# Questions and Answers at a Helical Interface: A Minibinder Against a Cell Wall Hydrolase

The target is a cell wall hydrolase from Alphaproteobacteria, possibly one domain of it: MLFLDLYIFIVRRFKMMLNNFSEKEIFARTLYGEARGEVFKFGDAALKGVASIIINRFKEQTWYGKTIKAVCLKKWQFSCWNESDPNLSIVLAPEIKCTVFDLCLGVADLFLKKNTSILDVTNGANHYHHRAIFPLWTVKKRPTCQIGNHIFYKL

The starting design is a 70-residue minibinder: NEREEKKRIRKEMARLLEALLKDAGVPPEERRRIARDFLKEYFSQYKDLAVHRRRLALLRAVVSWQKRQE

The two are predicted to dock like this:
Amino acid sequence: MLFLDLYIFIVRRFKMMLNNFSEKEIFARTLYGEARGEVFKFGDAALKGVASIIINRFKEQTWYGKTIKAVCLKKWQFSCWNESDPNLSIVLAPEIKCTVFDLCLGVADLFLKKNTSILDVTNGANHYHHRAIFPLWTVKKRPTCQIGNHIFYKL
Amino acid sequence: NEREEKKRIRKEMARLLEALLKDAGVPPEERRRIARDFLKEYFSQYKDLAVHRRRLALLRAVVSWQKRQE
Repeated sequence: MLFLDLYIFIVRRFKMMLNNFSEKEIFARTLYGEARGEVFKFGDAALKGVASIIINRFKEQTWYGKTIKAVCLKKWQFSCWNESDPNLSIVLAPEIKCTVFDLCLGVADLFLKKNTSILDVTNGANHYHHRAIFPLWTVKKRPTCQIGNHIFYKL
Repeated sequence: NEREEKKRIRKEMARLLEALLKDAGVPPEERRRIARDFLKEYFSQYKDLAVHRRRLALLRAVVSWQKRQE
């Protein structure tokens, strides 16, 4: 068995595992990995911001992904799923037991059942970043809002 | 003590790879050889301890999920 064959086998098993998680679970873990640090000061406000991004991207039906699960898992889009991100081991945990994750499940459940424009708290945003970061893609752009430490943009 | 952590990670990755190969029906003697050869190449390509920790977390998650399917 060549190195590449085993690598591909591992990747396929990982994808099978992710496919076995429900849409709600993948959504909730994405909120957790992206915004769990905001909950102490801002409650679920930042969670709803990220949820809005996910739903707005899903509604576009473009390269972001054609399902909510695909949007969450789109390579390079939510850093918590990246091998370089410190949160990867946290979002891959077999079980997440904490009050913050319960909030993530609640927000995910709400947005999945009623994925309408009225739930969107970002004024139609499809991108965001932490206020301490200055991405090049923000140059000459106006944000749609700020929620907690996150700044939102419609690009 | 990064050297000792890398050794511990490599040992655990070998155990997890053998568990995956066992589930795929690979005979015991082949499992050890395949896991050893894979890890030899893996550690020649990737030197960063943070990468190793995350790859270990990925393998642990997959094997744990596989066990739940049984």

Structures and outcomes alike are a prediction model's reading of the interface, not laboratory measurements.

## Helix 1 against the target's first helix

Binder Leu17, in helix 1, packs on target Ile10. The reference, meaning the best design so far, is for now the starting design. Would you keep the L17I variant or drop it?

Prediction: Either way; binding doesn't shift, and the reference stays as it is. Ile17 only grazes target Leu6, and binder Leu21 loses its contact with target Met1. Leucine and isoleucine are equally nonpolar and alike in size, which probably explains why so little changes.

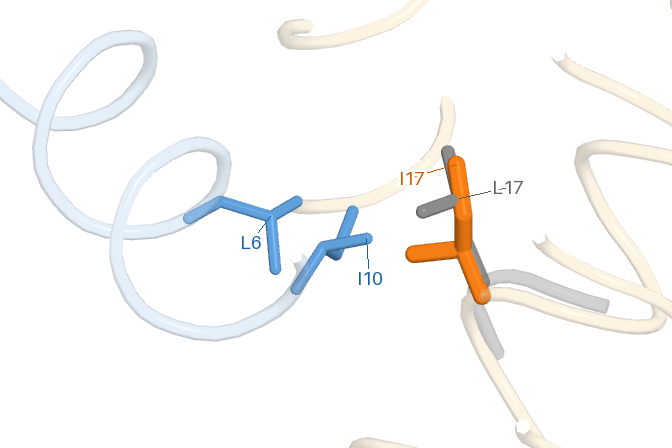
Close-up of L17I, with the old side chain in gray, the new one in orange and target residues Leu6 and Ile10 in blue. Here and below, any dashes link polar atoms that lie close in one sampled model; the discussion ignores those that don't recur across predictions.

## Helix 3 along the target's loop and second helix

Binder Arg54, in helix 3, hydrogen-bonds to the backbone of target Glu83 and packs on target Ser84 and Asp85. Is complex formation with the target favoured or disfavoured by R54N?

Prediction: Favoured. The mutant is expected to bind better, so Asn54 joins the reference. The new side chain keeps the hydrogen bond to the Glu83 backbone and now packs on target Leu88, while binder Ser64 gains a contact with target Pro94. A likely reason is that asparagine is smaller yet still polar, so it can serve the backbone without arginine's bulk.

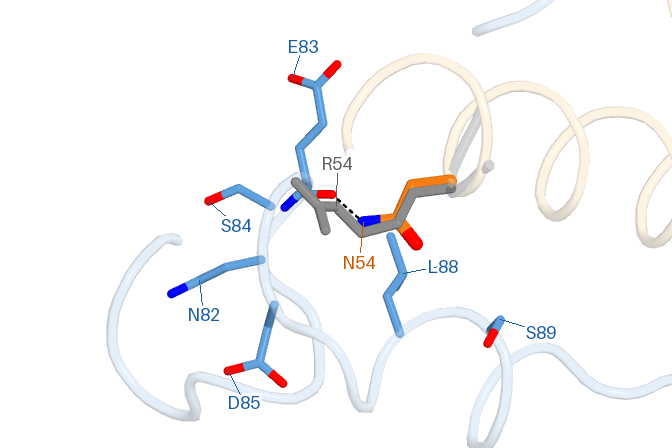
Close-up of R54N, with target residues Asn82, Glu83, Ser84, Asp85, Leu88 and Ser89.

Binder Trp65, near the end of helix 3, packs on target Met16, Met17 and Asn20. Does W65F leave the binder binding the target better or worse than the running best?

Prediction: Neither; binding looks about equal, and Trp65 stays in the reference. Phe65 packs on the same three target residues. Both side chains are large and aromatic, and that shared character is probably what matters beside the two methionines.

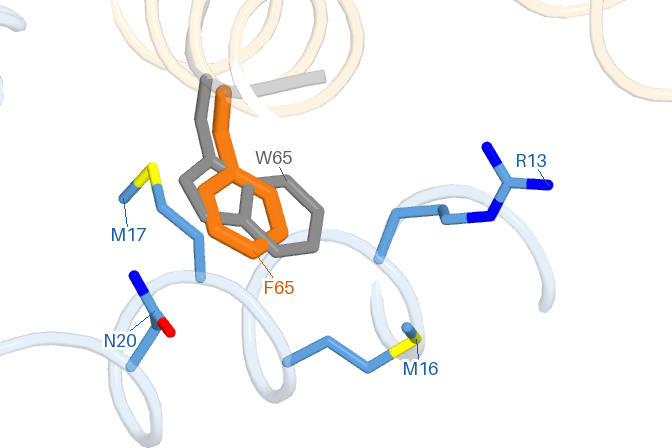
Close-up of W65F, with target residues Arg13, Met16, Met17 and Asn20.

Binder Val62, one turn earlier in helix 3, packs on target Arg13 and Phe14. How does V62H look for binding?

Prediction: Poor; binding deteriorates by a large margin, and Val62 stays. The model cannot place this mutant on the target with any confidence, so there are no new contacts to read. Histidine is larger and more polar than valine, which may make it a bad neighbour for target Phe14.

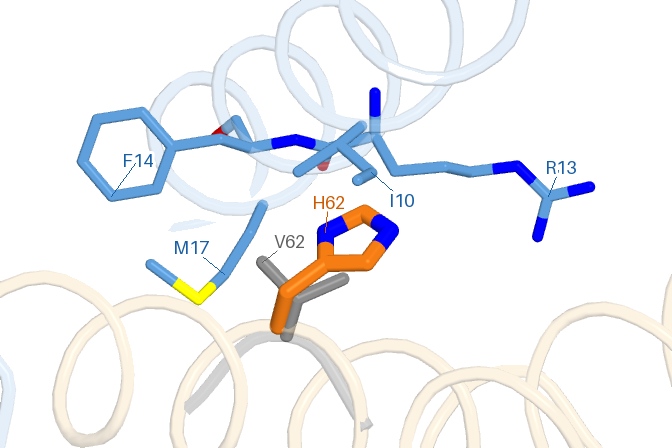
Close-up of V62H, the mutant laid onto the reference's pose, with target residues Ile10, Arg13, Phe14 and Met17.

## Helices 1 and 2 around the start of the target

Binder Glu41, in helix 2, packs on target Phe3. Would you keep the E41Q variant or drop it?

Prediction: Either way; binding is not expected to shift, and Glu41 stays. Gln41 still packs on Phe3, although binder Ala61 and Ser64, both in helix 3, lose their contacts with target Leu92 and Pro94. Glutamine is nearly the size of glutamate but carries no charge, so the charge itself seems to matter little against a phenylalanine.

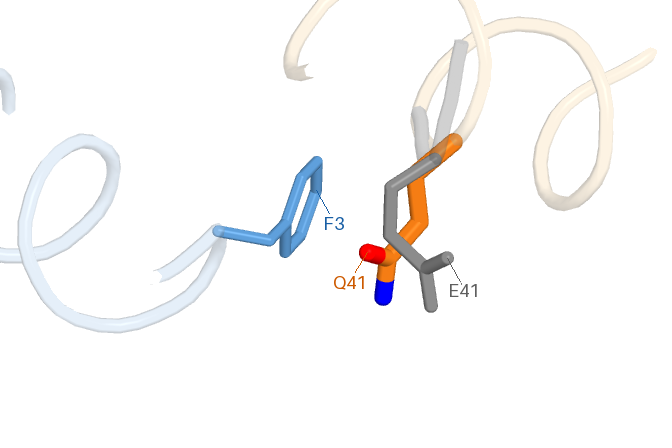
Close-up of E41Q, with target residue Phe3.

Binder Leu21, in helix 1, makes only slight contact with target Leu6 in the current reference. Is complex formation with the target favoured or disfavoured by L21Y?

Prediction: Disfavoured, and strongly so; Leu21 stays. Tyr21 does pack on target Leu6, but its neighbours pay for it: binder Leu17 loses target Ile10, and binder Phe38 loses target Tyr7 and Ile10. The bulkier tyrosine may be crowding out contacts worth more than the one it makes.

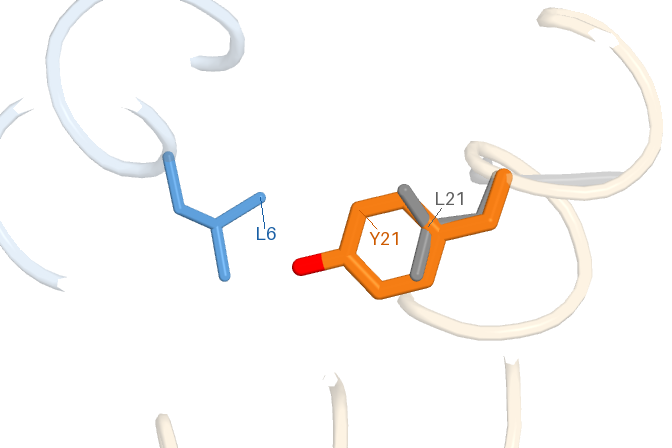
Close-up of L21Y, with target residue Leu6.

Binder Tyr42, in helix 2, packs on target Phe3. Does Y42W leave the binder binding the target better or worse than the reference?

Prediction: Better. Trp42 enters the reference alongside Asn54. It packs on the same phenylalanine, and binder Val51 gains a contact with target Ser84, while the salt bridge between binder Asp23 and target Arg13 disappears. Tryptophan offers a larger aromatic surface, a plausible benefit beside Phe3, though the shifts elsewhere may contribute too.

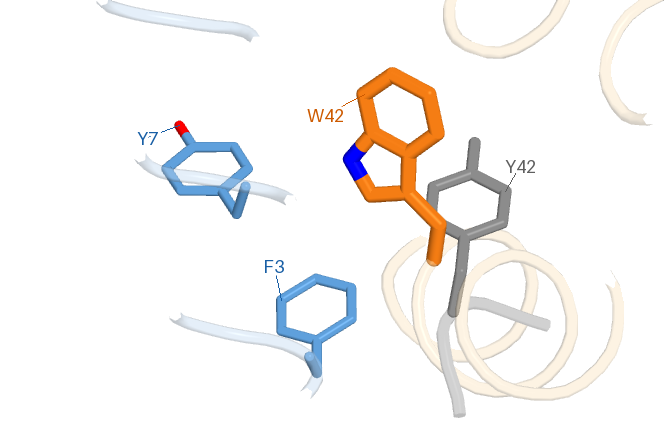
Close-up of Y42W, with target residues Phe3 and Tyr7.

Binder Phe38, also in helix 2, packs on target Phe3, Leu6, Tyr7 and Ile10. How does F38D look for binding?

Prediction: Poor; binding deteriorates, and Phe38 stays. Asp38 keeps only the contact with Leu6. Around it, binder Leu17 and Trp42 pick up Leu6 and binder Leu21 picks up target Phe9, but binder Leu21 and Ile34 lose target Met1, and binder Glu41 loses Phe3. A small, charged side chain is probably a poor replacement for an aromatic ring among such nonpolar neighbours.

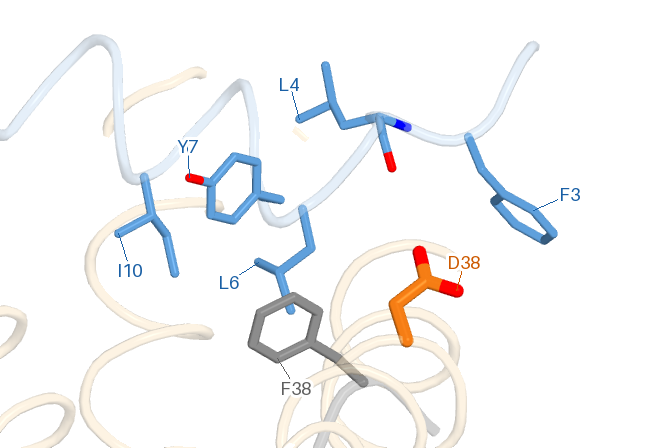
Close-up of F38D, with target residues Phe3, Leu4, Leu6, Tyr7 and Ile10.

## Helix 3 again, from the loop to Arg13

Binder Ala57, in helix 3, packs on target Ser89. Would you keep the A57H variant or drop it?

Prediction: Drop it; binding is expected to suffer, and Ala57 stays. His57 still packs on Ser89, but binder Asn54 loses its hydrogen bond to the backbone of that same serine. The likely trouble is size: histidine is much larger than alanine and may disturb its neighbour.

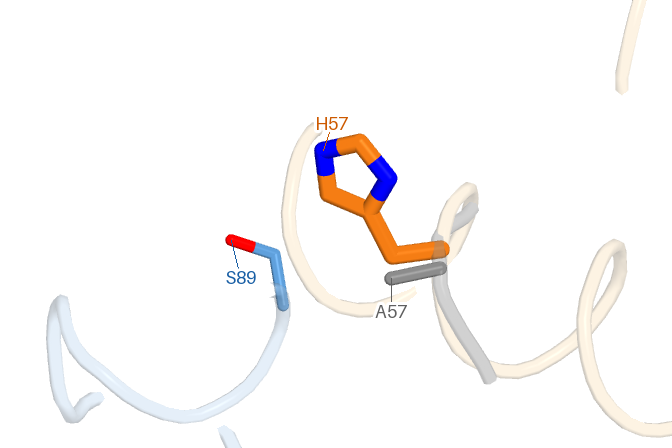
Close-up of A57H, with target residue Ser89.

Trp65 comes up once more, now in a reference that carries both Asn54 and Trp42. It still packs on target Met16, Met17 and Asn20. Is complex formation with the target favoured or disfavoured by W65F in this setting?

Prediction: Neither; formation is unaffected, and Trp65 stays. Phe65 again holds all three contacts, and the salt bridge between binder Asp23 and target Arg13 returns. As before, a large aromatic side chain of either kind appears to be enough here.

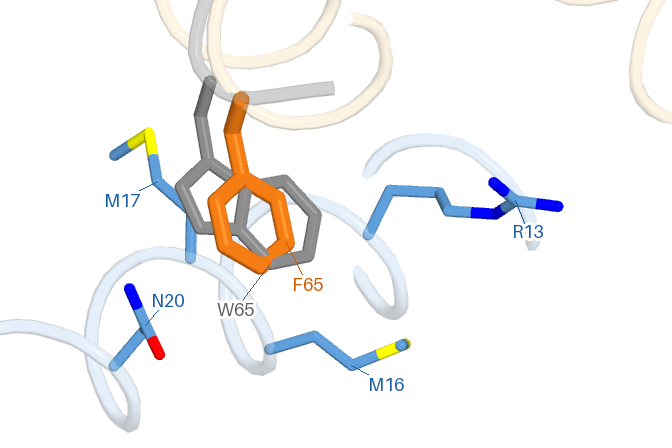
Close-up of W65F in the updated reference, with target residues Arg13, Met16, Met17 and Asn20.

Binder Ala50, near the start of helix 3, has no steady contact with the target. Does A50V leave the binder binding the target better or worse than the reference?

Prediction: Better. Val50 joins Asn54 and Trp42 in the reference. The new side chain packs on target Pro86, which alanine did not do. Valine is larger and still nonpolar, so it plausibly suits a proline that had no partner at this position.

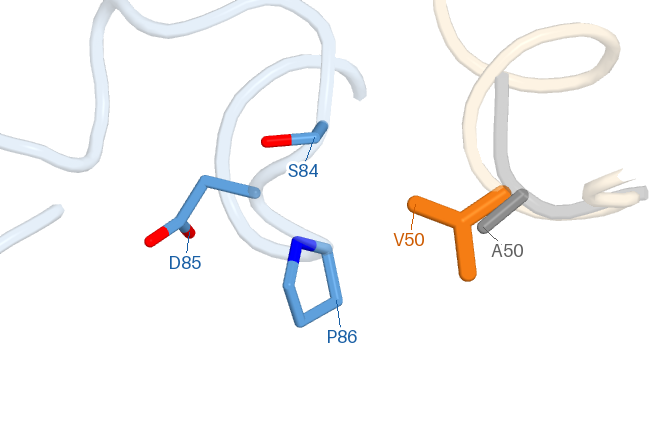
Close-up of A50V, with target residues Ser84, Asp85 and Pro86.

Binder Gln66, toward the end of helix 3, hydrogen-bonds to target Arg13. How does Q66E look for binding?

Prediction: Unremarkable, with binding unchanged; Gln66 stays. Glu66 packs on Arg13 and forms a salt bridge with it. The opposite charges match, yet the model sees no net gain, perhaps because the glutamine already satisfies the arginine well enough.

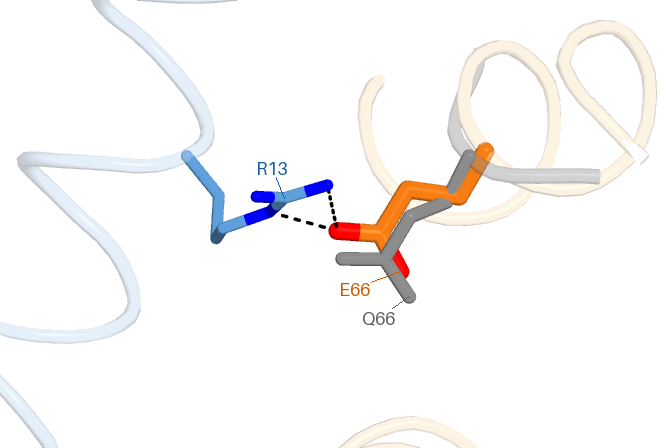
Close-up of Q66E, with target residue Arg13.

## Helices 2 and 3 at the remaining positions

Binder Gln45, at the end of helix 2, only brushes target Phe3. Would you keep the Q45R variant or drop it?

Prediction: Drop it; binding is expected to suffer badly, and Gln45 stays. The model finds no trustworthy placement for the mutant, so its contacts cannot be compared. Since the glutamine touched so little, the interface does not explain the size of this fall.

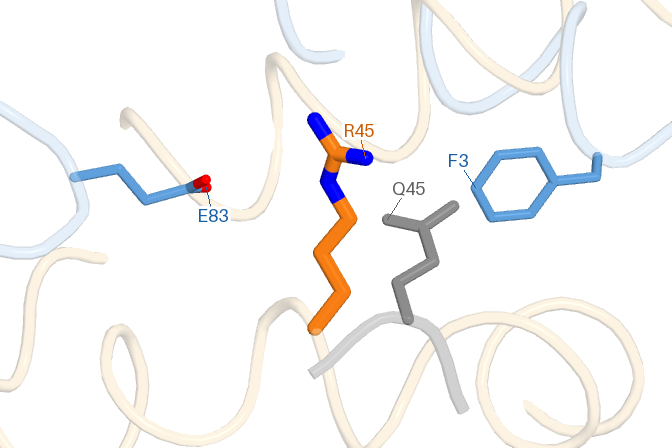
Close-up of Q45R, the mutant laid onto the reference's pose, with target residues Phe3 and Glu83.

Binder Arg55, in helix 3, packs on target Glu83 and forms a salt bridge with it. Is complex formation with the target favoured or disfavoured by R55Q?

Prediction: Neither; formation is unaffected, and Arg55 stays. Gln55 gives up Glu83 altogether and makes only a faint contact with target Ile10. Elsewhere, binder Leu17 regains Ile10, binder Asp23 regains its salt bridge with target Arg13 and binder Trp42 reaches target Tyr7, while binder Ala61 loses target Leu92. These gains may offset the lost salt bridge.

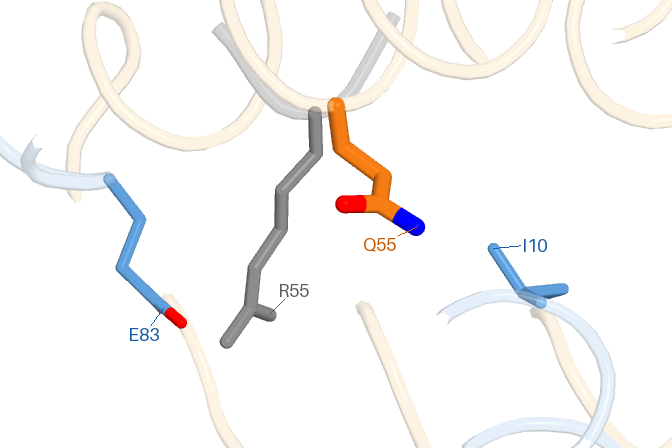
Close-up of R55Q, with target residues Ile10 and Glu83.

Binder Ile34, in helix 2, packs on target Met1. Does I34D leave the binder binding the target better or worse than the reference?

Prediction: Neither; binding looks about equal, and Ile34 stays. Asp34 loses Met1 and makes slight contact with target Leu6, while binder Leu17 packs on target Ile10. Swapping a nonpolar side chain for a charged one would often hurt, so the contact with Met1 is probably not essential.

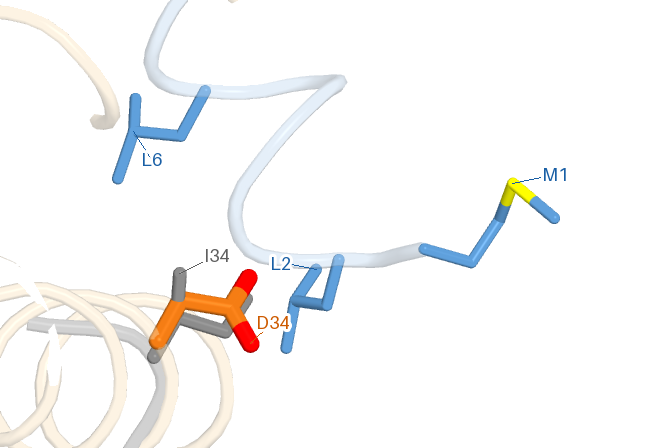
Close-up of I34D, with target residues Met1, Leu2 and Leu6.

Val50 now packs on target Pro86 from the start of helix 3. How does V50E look for binding?

Prediction: Poor; binding deteriorates, and Val50 stays. Glu50 still packs on Pro86, but binder Arg55 no longer packs on target Glu83. A charged side chain is probably less at ease against proline than a nonpolar one, which fits the gain seen when valine replaced alanine.

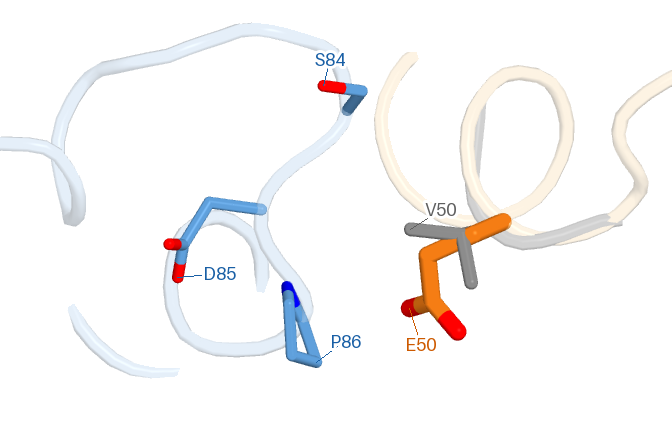
Close-up of V50E, with target residues Ser84, Asp85 and Pro86.

Binder Arg53, in helix 3, barely reaches target Ser89. Would you keep the R53L variant or drop it?

Prediction: Drop it; binding is expected to suffer, and Arg53 stays. Leu53 reaches Ser89 no better. Farther away, binder Leu21 and Ile34 lose target Met1, and binder Ala61 loses target Leu92. Why a mutation at so marginal a position should do this is not clear from the contacts.

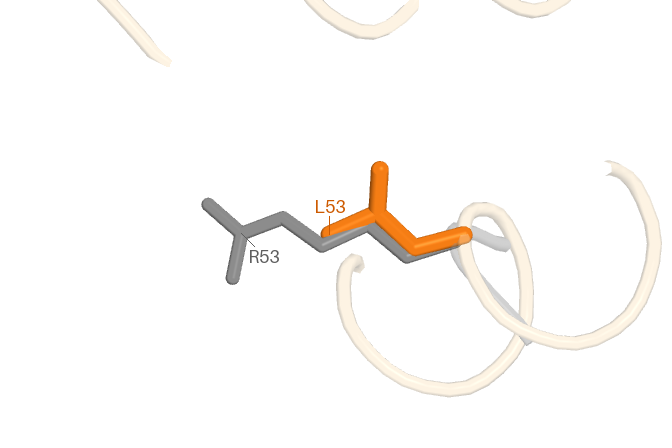
Close-up of R53L, where no target residue lies close enough to be drawn.

Binder Ser64, in helix 3, packs on target Pro94. Is complex formation with the target favoured or disfavoured by S64E?

Prediction: Neither; formation is unaffected, and Ser64 stays. Glu64 packs on the same proline. Both side chains are polar, and the position seems to tolerate the larger, charged one.

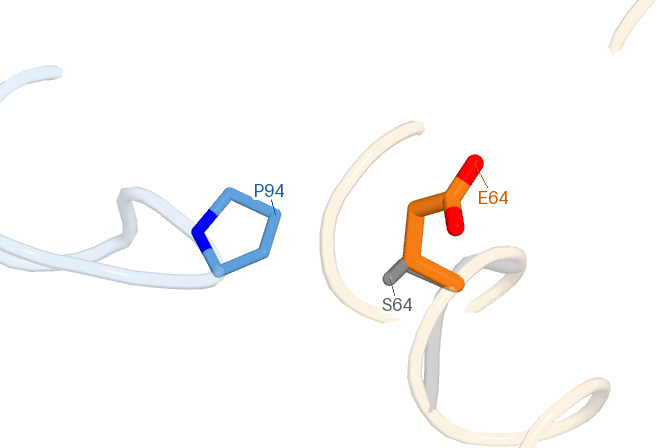
Close-up of S64E, with target residue Pro94.

## The whole interface

Which design comes out best overall? It is the starting design with R54N, Y42W and A50V, predicted to bind far better than the start: NEREEKKRIRKEMARLLEALLKDAGVPPEERRRIARDFLKEWFSQYKDLVVHRNRLALLRAVVSWQKRQE

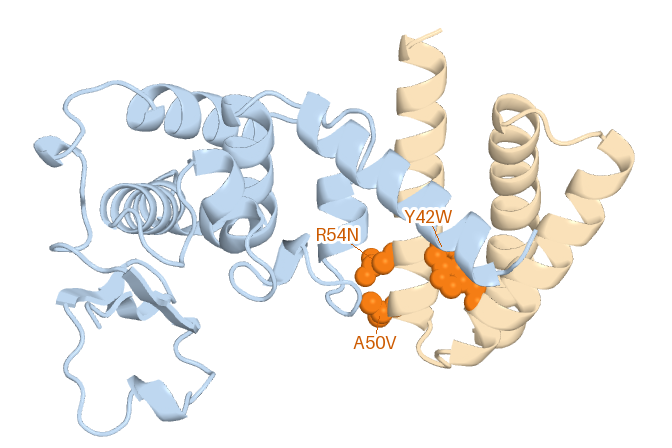
The whole final complex, with the target in pale blue, the binder in pale orange and the side chains that differ from the start as orange spheres.

What does this target want from a binder? The predictions favor a nonpolar core facing the target's first helix. Binder position 38 does best with phenylalanine, which covers target Phe3, Leu6, Tyr7 and Ile10; aspartate there is costly. Position 42 favors tryptophan over tyrosine beside Phe3. Position 21 favors leucine over the bulkier tyrosine, and position 62 favors valine over histidine next to target Arg13 and Phe14. Position 65 wants a large aromatic, with tryptophan and phenylalanine equally acceptable in both settings tried.

Along the target's loop, the predictions favor asparagine at position 54, where it hydrogen-bonds to the target's backbone, and valine at position 50 against Pro86, ahead of both alanine and glutamate. Position 57 is better small, as alanine, than as histidine.

Other positions look forgiving of the one change tried at each: isoleucine at 17, aspartate at 34, glutamine at 41 and 55, and glutamate at 64 and 66. Even the salt bridge from Arg55 to target Glu83 seems dispensable.

What should be avoided? Chiefly charge or extra bulk in the nonpolar core, and also arginine at 45 and leucine at 53, though the contacts do not explain those two. Binder Ala24, Leu58, Leu59 and Ala61 also line the predicted interface but were never varied, so their importance remains open, as does whether any of these designs truly binds.